Side-chain changes in a minibinder against a TfoX N-terminal domain-containing protein

The target was a bacterial TfoX N-terminal domain-containing protein, and the starting design was an 86-residue minibinder. All structures and effects on binding described here came from computation, not experiment.

Target sequence: MVGRSEAENFLRDFAHWHCGVRLGYLFGRSALFANRRVFARVVSGRLECRVKRRPHDSKFHWMELCTTGSASQLQAVSDLERSARLVVSRCGNENV

Starting design: SKRKMTKKEIKLVREAIAAGSLSLAKYALIFLVDNSPYVPKREKRKAKRLIRESKRALMTKKTHRKYRRKFKRKVKKFFEINIANQ

Structure prediction before any mutation:
């Protein structure tokens, strides 16, 4: 049993500040869920979120996020919020 | 992680504040505190206190929606006073 990583602490903090997001677990590591769908995870020390590489893709892909430094953290929060909206909309229609 | 903010970084912060997200506003404020050379020490302390107080406020359901608007407004004002006008 390893302690909580910086990536997992980042996800916990995100969920605290975002009421539409739930902190949960996937394979023993912290993960984020929106509308019961996972959109962020920690795998092998990497923080990843679900994305569509093109707006019309039918499948989500996992994209690695960097949280080293406040500029990367700001970008990661932006990506996490977009990812949460994507999984909530399910059909790919996501104007906010 | 150099301390001088570029035009691209300023644009990123402005967009984060405009998005209306509480998480984005918080991290935009953290970025400004960490990376702007023009923010006075007193203003940095105010920003850190605002973040701490806001985290506490979010633990109560009754104030969550009301505080969201107030916090975002304060972050926008901080940016305008300390970054956009300098």
């Amino acid at each position: 049993m390893v302690g909580r990583s910086e990536a997992e602490n980042f996800l916990r903090d995100f969920a605290h500040w975002h009421c539409g997001v739930r902190l949960g677990y996937l394979f023993g590591r912290s993960a984020l869920f929106a509308n019961r769908r996972v959109f962020a995870r920690v795998v092998s020390g990497r923080l990843e979120c679900r994305v569509k590489r093109r707006p019309h893709d039918s499948k989500f892909h996992w994209m690695e996020l960097c949280t080293t430094g406040s500029a990367s953290q700001l970008q990661a929060v932006s990506d996490l919020e977009r990812s949460a909206r994507l999984v909530v909309s399910r059909c790919g229609n996501e104007n906010v | 992680s150099k301390r001088k903010m570029t035009k691209k970084e300023i644009k990123l912060v402005r967009e984060a504040i405009a998005a209306g997200s509480l998480s984005l506003a918080k991290y935009a404020l953290i970025f400004l505190v960490d990376n702007s050379p023009y923010v006075p020490k007193r203003e940095k302390r105010k920003a850190k206190r605002l973040i701490r107080e806001s985290k506490r406020a979010l633990m109560t359901k009754k104030t969550h929606r009301k505080y969201r608007r107030k916090f975002k407004r304060k972050v926008k004002k901080f940016f305008e006073i300390n970054i956009a006008n300098q």

The binder sat mainly on its second helix, which lay against two helical stretches of the target. Binder L22, S23 and K26 faced the stretch bearing D13, F14 and W17, while L24, F31, D34 and N35 followed the one running from S70 to E81. Binder Y27 reached both. Binder S54, K55, L58 and F71 also gathered around target W17. Each new design was made from the running best and compared with it.

1. If S23V was made, the binder was predicted to bind the target worse. In binder helix 2, serine had rested against target F14, whereas valine leaned on W17. Binder L12 picked up target Q75, but S54 lost W17. A nonpolar side chain would seem to suit these aromatic neighbours, yet here it only exchanged partners. The starting design remained the running best.

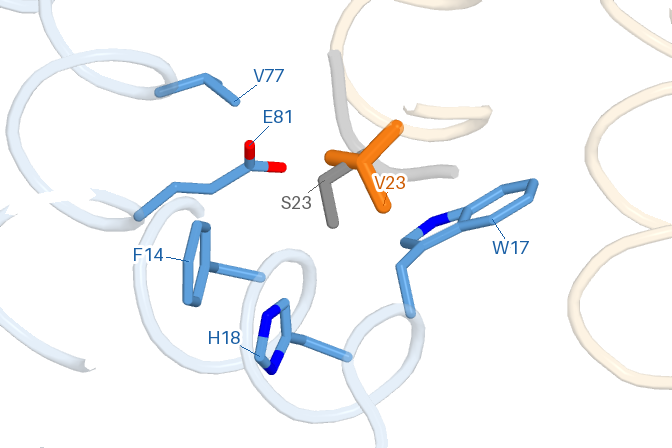
S23V near target F14, W17, H18, V77 and E81, with the old side chain in gray, the new one in orange and target residues in blue. Only one of the repeated predictions is pictured each time, with dashes for its possible hydrogen bonds; the discussion ignores those that don't recur across predictions.

2. The change was F31W, and the predicted outcome for binding was a steep decline. Phenylalanine, further along helix 2, had lain against target S70, A71 and L74. With tryptophan, the binder could not be placed reliably, so the new contacts were unknown. The double ring may have been too bulky for this patch, and it was dropped.

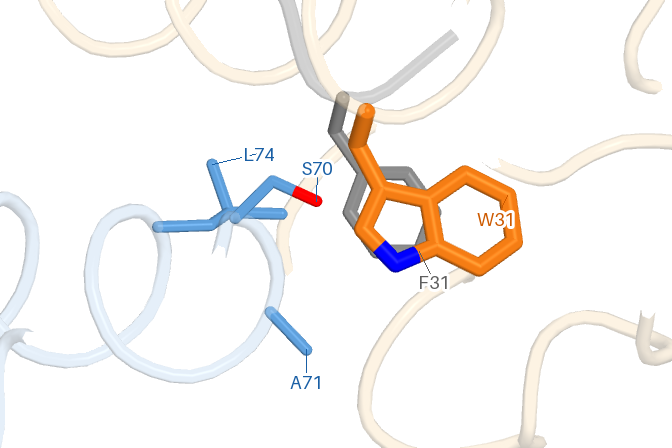
F31W beside target S70, A71 and L74.

3. When F31Y was introduced, the computed verdict for binding was improvement. Tyrosine covered target S70, A71 and L74 just as phenylalanine had, so the contacts did not explain the gain. Its hydroxyl may have suited a partly polar edge while the ring kept the packing. This design became the running best.

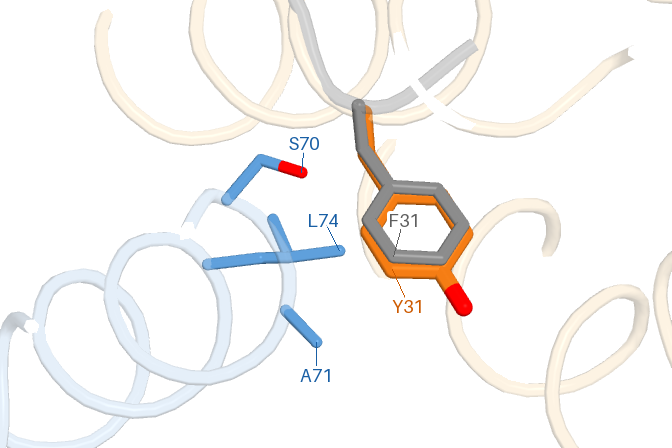
F31Y beside target S70, A71 and L74.

4. After Y31N, the binder was expected to hold the target far more loosely than the running best did. The ring on target S70, A71 and L74 was gone, and no dependable binding pose emerged. Asparagine is polar but short, and probably could not cover L74. Together, the variants at this position suggested a need for a single aromatic ring, and Y31 stayed.

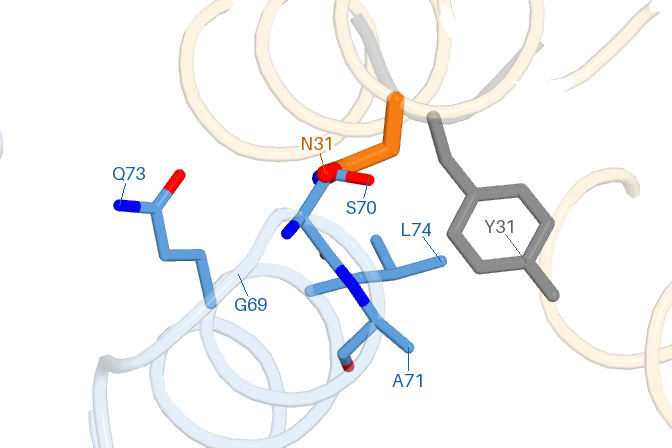
Y31N, laid onto the earlier design's pose, with target G69, S70, A71, Q73 and L74.

5. With L58Y in place, the binder fell far short of the running best in predicted binding. Leucine, in the loop after helix 3, had packed against target W17, while tyrosine found no stable partner. Binder I51 also lost W17, and K55 lost both its packing and its backbone hydrogen bond with target H16. The ring may have unsettled this whole corner, and the change was discarded.

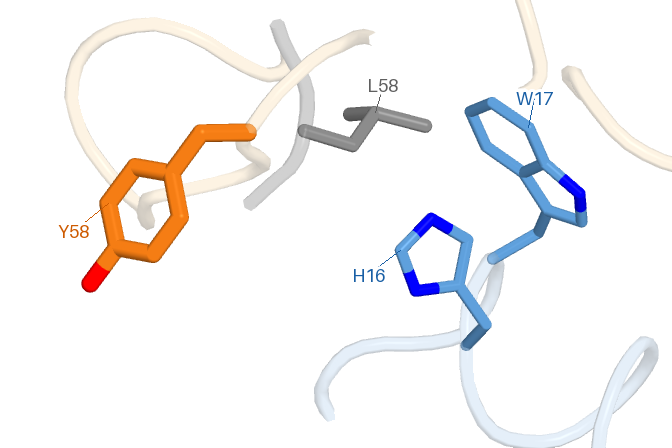
L58Y near target H16 and W17.

6. If S23V was made on the design carrying Y31, the binder was predicted to bind better. Where serine had touched only target F14, valine now nestled among F14, W17, H18, V77 and E81, bridging both sides of the site. The same change had fared worse in design 1, so its value apparently depended on how the rest of the helix sat. V23 joined the running best.

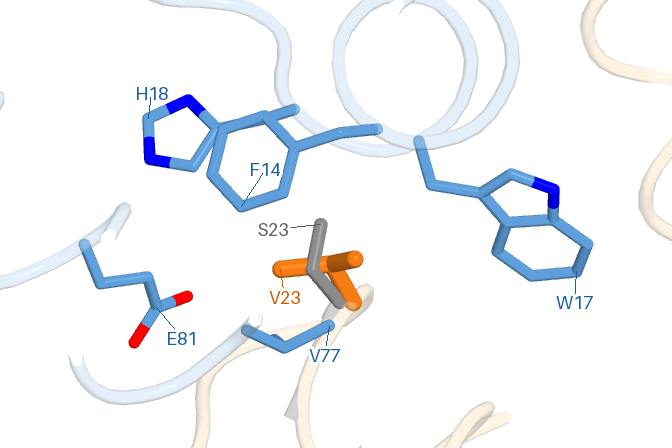
S23V among target F14, W17, H18, V77 and E81.

7. Two changes were made together, G20D/L58R, and the modelled outcome for binding was an improvement. Loop position 20 had no lasting target contact before or after, and arginine gave up leucine's packing on target H16 and W17. Elsewhere, binder E15 gained a hydrogen bond to target S78, L12 reached Q75 and Y27 packed on D13, while L24 lost E81 and K55 lost its hold on H16 and W17. The benefit may have been indirect, and neither change could be credited alone. Both were carried forward.

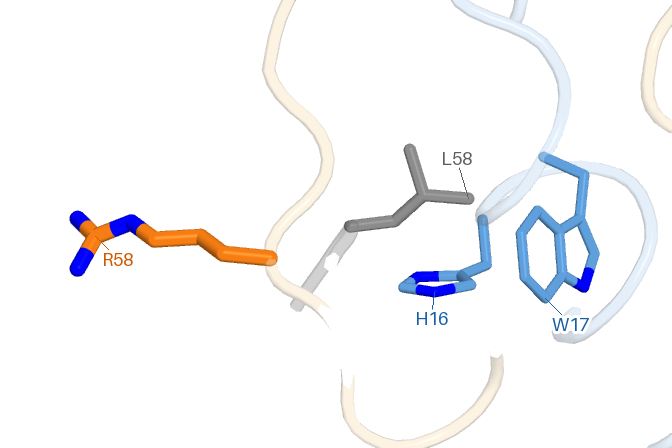
L58R near target H16 and W17.

8. When S54F was introduced, the verdict for predicted binding was essentially no change. Both side chains at this helix 3 position touched target W17. Binder V23 traded target F14 for H18, K26 lost W17 and Y27 lost D13. The added ring seemed to rearrange the packing without enriching it, so S54 was retained.

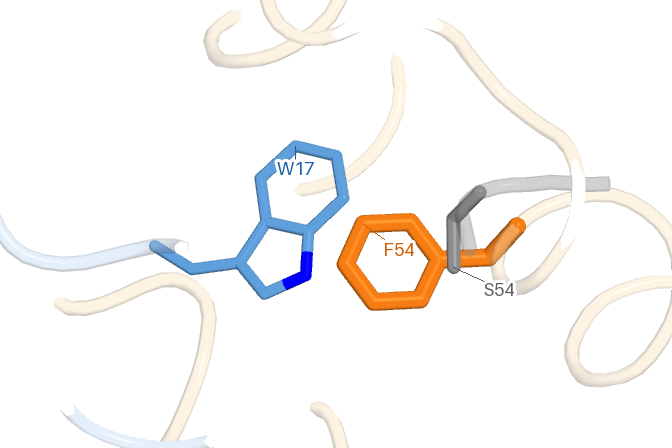
S54F beside target W17.

9. After K26E, the modelled grip on the target was much looser than that of the running best. Lysine in helix 2 had formed a salt bridge with target D13 and lain along W17, and glutamate did neither. Binder L22 also lost W17, V23 slipped from F14 to H18, and E15 lost its bond to S78, although R58 reached W17. A negative charge beside D13 was probably repelled. The change was not kept.

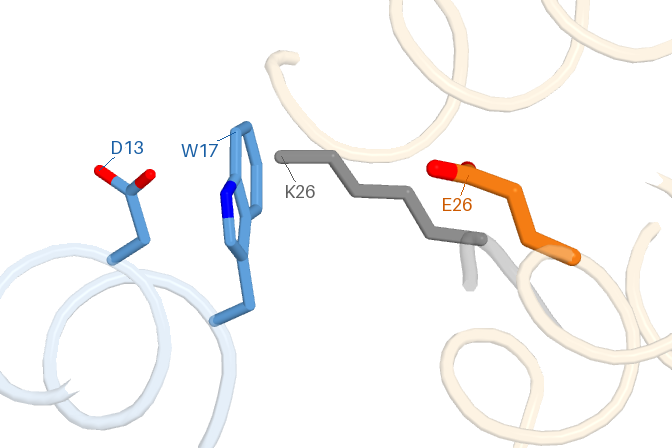
K26E near target D13 and W17.

10. With K8P in place, the binder roughly matched the running best in predicted binding. Lysine in helix 1 had touched target Q75, proline made no consistent contact, and binder Y27 lost its packing on D13. Proline can disrupt a helix, but was perhaps tolerated near the start of this one. The Q75 contact appeared dispensable, and the running best stood.

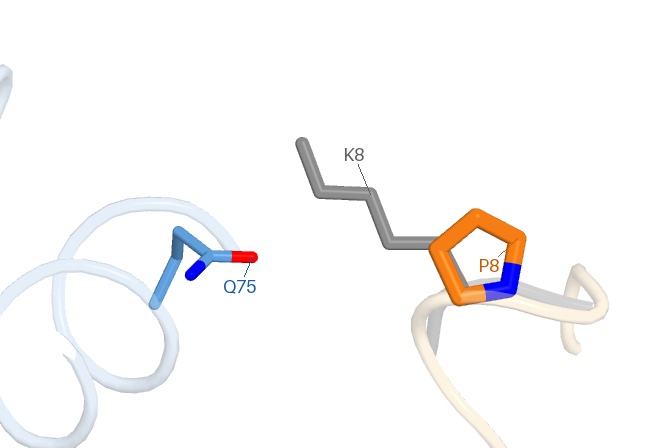
K8P near target Q75.

11. If A28E was made, the binder was predicted to bind far worse. Alanine in helix 2 had packed against target L74, and so did glutamate, but the hydrogen bonds from binder E15 to target S78 and from N35 to S70 disappeared. A larger, charged group pressed against leucine probably crowded the helix and was costly to remove from water. A28 stayed.

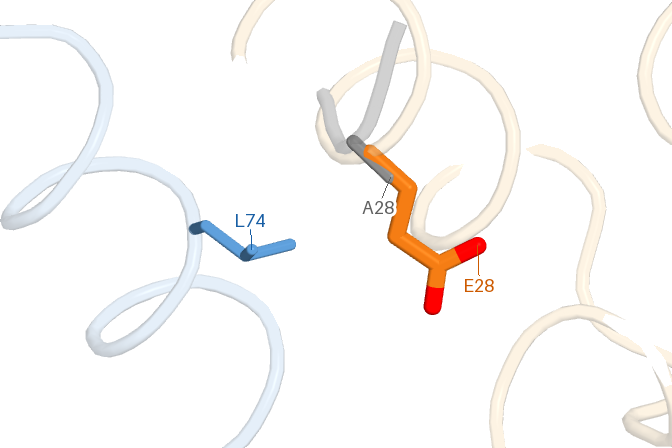
A28E beside target L74.

12. The change was E15L, and the computed outcome for binding was about the same. Glutamate in helix 1 had hydrogen-bonded to target S78, which leucine only grazed. That bond apparently contributed little, as is common when water can supply other partners. The running best kept E15.

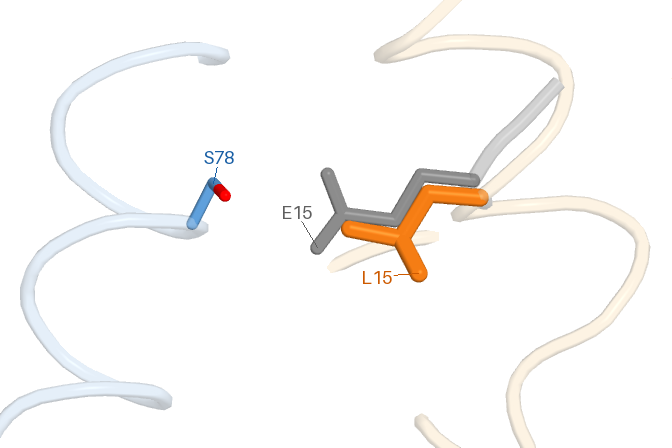
E15L near target S78.

13. When V23I/D34E was introduced, the predicted verdict for binding was no real change. Isoleucine kept valine's contacts with target F14, W17 and V77 but not E81. Glutamate, also in helix 2, kept the hydrogen bond to target S70 without aspartate's packing there, and binder K26 lost W17. Both changes lengthened a side chain while preserving its chemistry. Their separate effects were unknown, and neither was adopted.

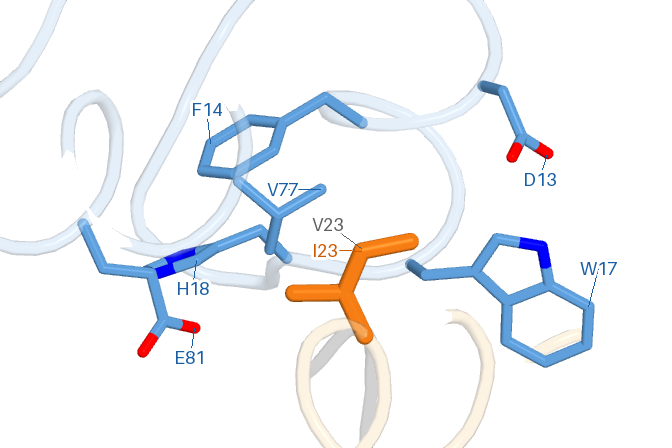
V23I among target D13, F14, W17, H18, V77 and E81.

14. After M59N, the binder was expected to hold on about as tightly as the running best did. Like methionine, asparagine at this loop position touched target H16 and W17, and it added a hydrogen bond to the H16 backbone. Binder A57 gained contacts with both residues and H64 reached W17, but K26 and S54 lost W17 and Y27 lost D13. Gains and losses seemed to cancel, and M59 remained.

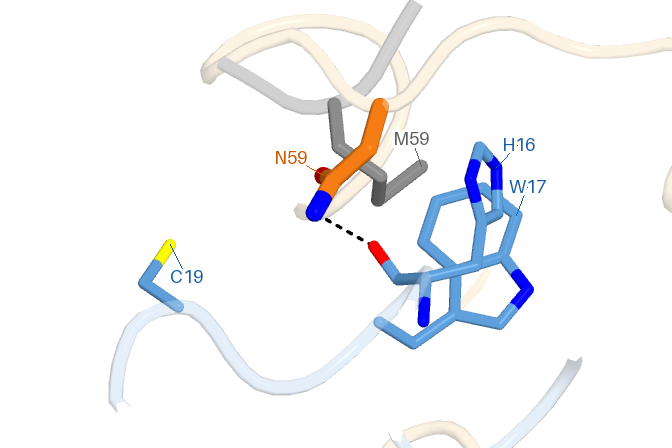
M59N near target H16, W17 and C19.

15. With K26V in place, the binder outperformed the running best in predicted binding. Valine surrendered the salt bridge to target D13 but still packed on W17. Binder Y27 left D13 and gained W17, V23 reached H18 and L24 regained E81, while S54 lost its packing on W17. A compact nonpolar group may have let the helix settle against the tryptophan. This suggested that K26E had suffered from its negative charge more than from the missing salt bridge. V26 was carried forward.

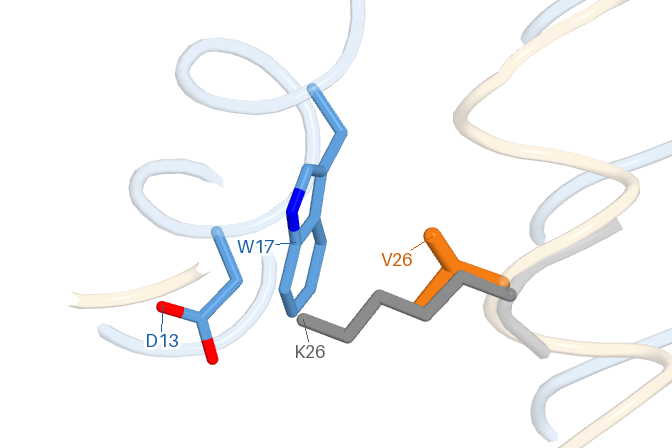
K26V near target D13 and W17.

16. If E15V was made, the binder was predicted to bind about equally well. Valine lost glutamate's hydrogen bond to target S78 and made no regular contact of its own. Binder V23 gained a backbone-to-backbone hydrogen bond with target W17, while L24 lost E81. As with E15L, the bond to S78 seemed optional. The running best was unchanged.

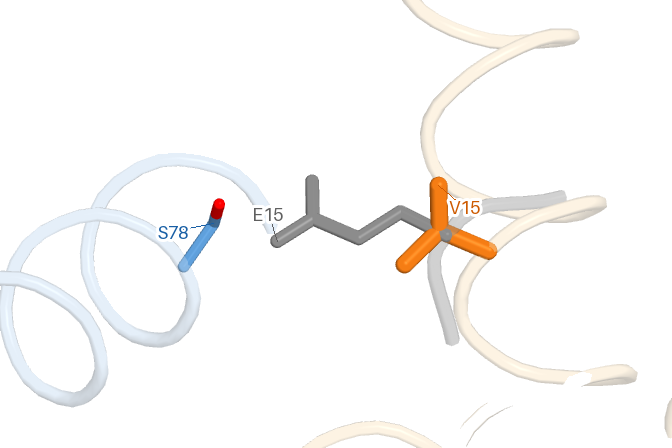
E15V near target S78.

17. The changes were L22W/Y27V, both in helix 2, and the predicted outcome for binding was a large decline. Tryptophan kept leucine's packing on target W17 and added a hydrogen bond to its backbone. Valine still met target Q73, L74 and V77 but could not reach F10 and W17 as tyrosine had. Binder E15 also lost its bond to S78, V23 lost E81 and D34 lost its packing on S70. Removing the ring that spanned the site was a plausible cause, though the bulk of W22 could not be ruled out. Both were discarded.

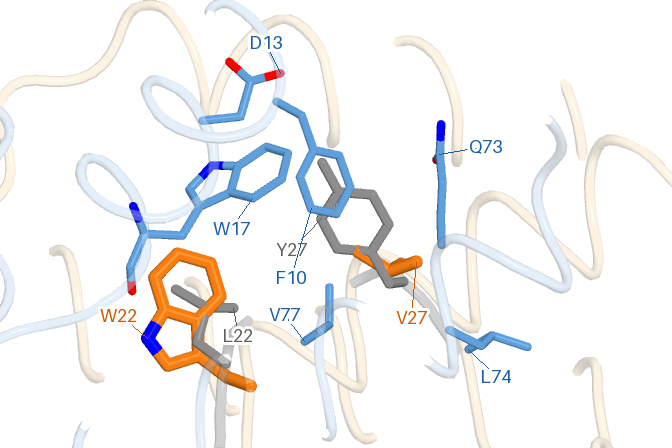
L22W/Y27V with target F10, D13, W17, Q73, L74 and V77.

The best design overall was design 15, which carried G20D/S23V/K26V/F31Y/L58R. It was predicted to bind far better than the start, and its interface was modelled with confidence.

Final design: SKRKMTKKEIKLVREAIAADSLVLAVYALIYLVDNSPYVPKREKRKAKRLIRESKRARMTKKTHRKYRRKFKRKVKKFFEINIANQ

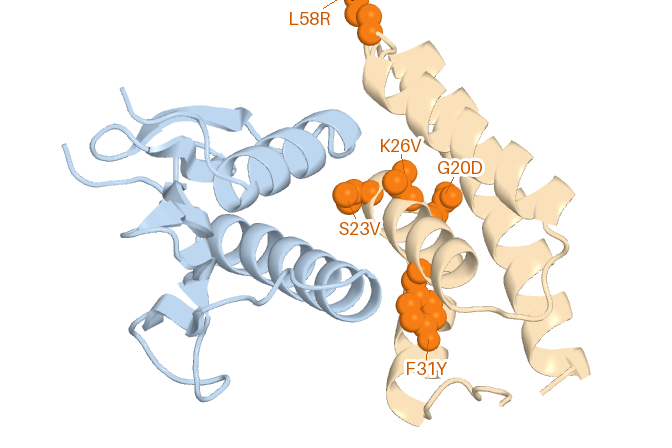
The whole final complex, with the target in pale blue, the binder in pale orange and the side chains that differ from the start as orange spheres.

The predictions favored a binder whose second helix covered the target's nonpolar surface around F10, F14, W17, L74 and V77. Binder positions 23 and 26 did best with compact nonpolar side chains, although V23 helped only once Y31 was present. L22 and L24 flanked them, Y27 spanned the site, and a small A28 sat against target L74. Position 31 called for a single aromatic ring, preferably tyrosine. Around this core, binder S21 hydrogen-bonded to target E81, D34 and N35 to S70, and K55 paired with D13, though their individual worth was not isolated. Binder positions 8, 15, 54 and 59 tolerated the changes tried without benefit, and D20 and R58 were favored only as a pair.

The predictions argued against glutamate at binder position 26 or 28, tryptophan or asparagine at 31, tyrosine at 58, and the combination L22W/Y27V. Overall, they favored a close nonpolar fit in the centre over keeping any particular salt bridge or hydrogen bond at the rim.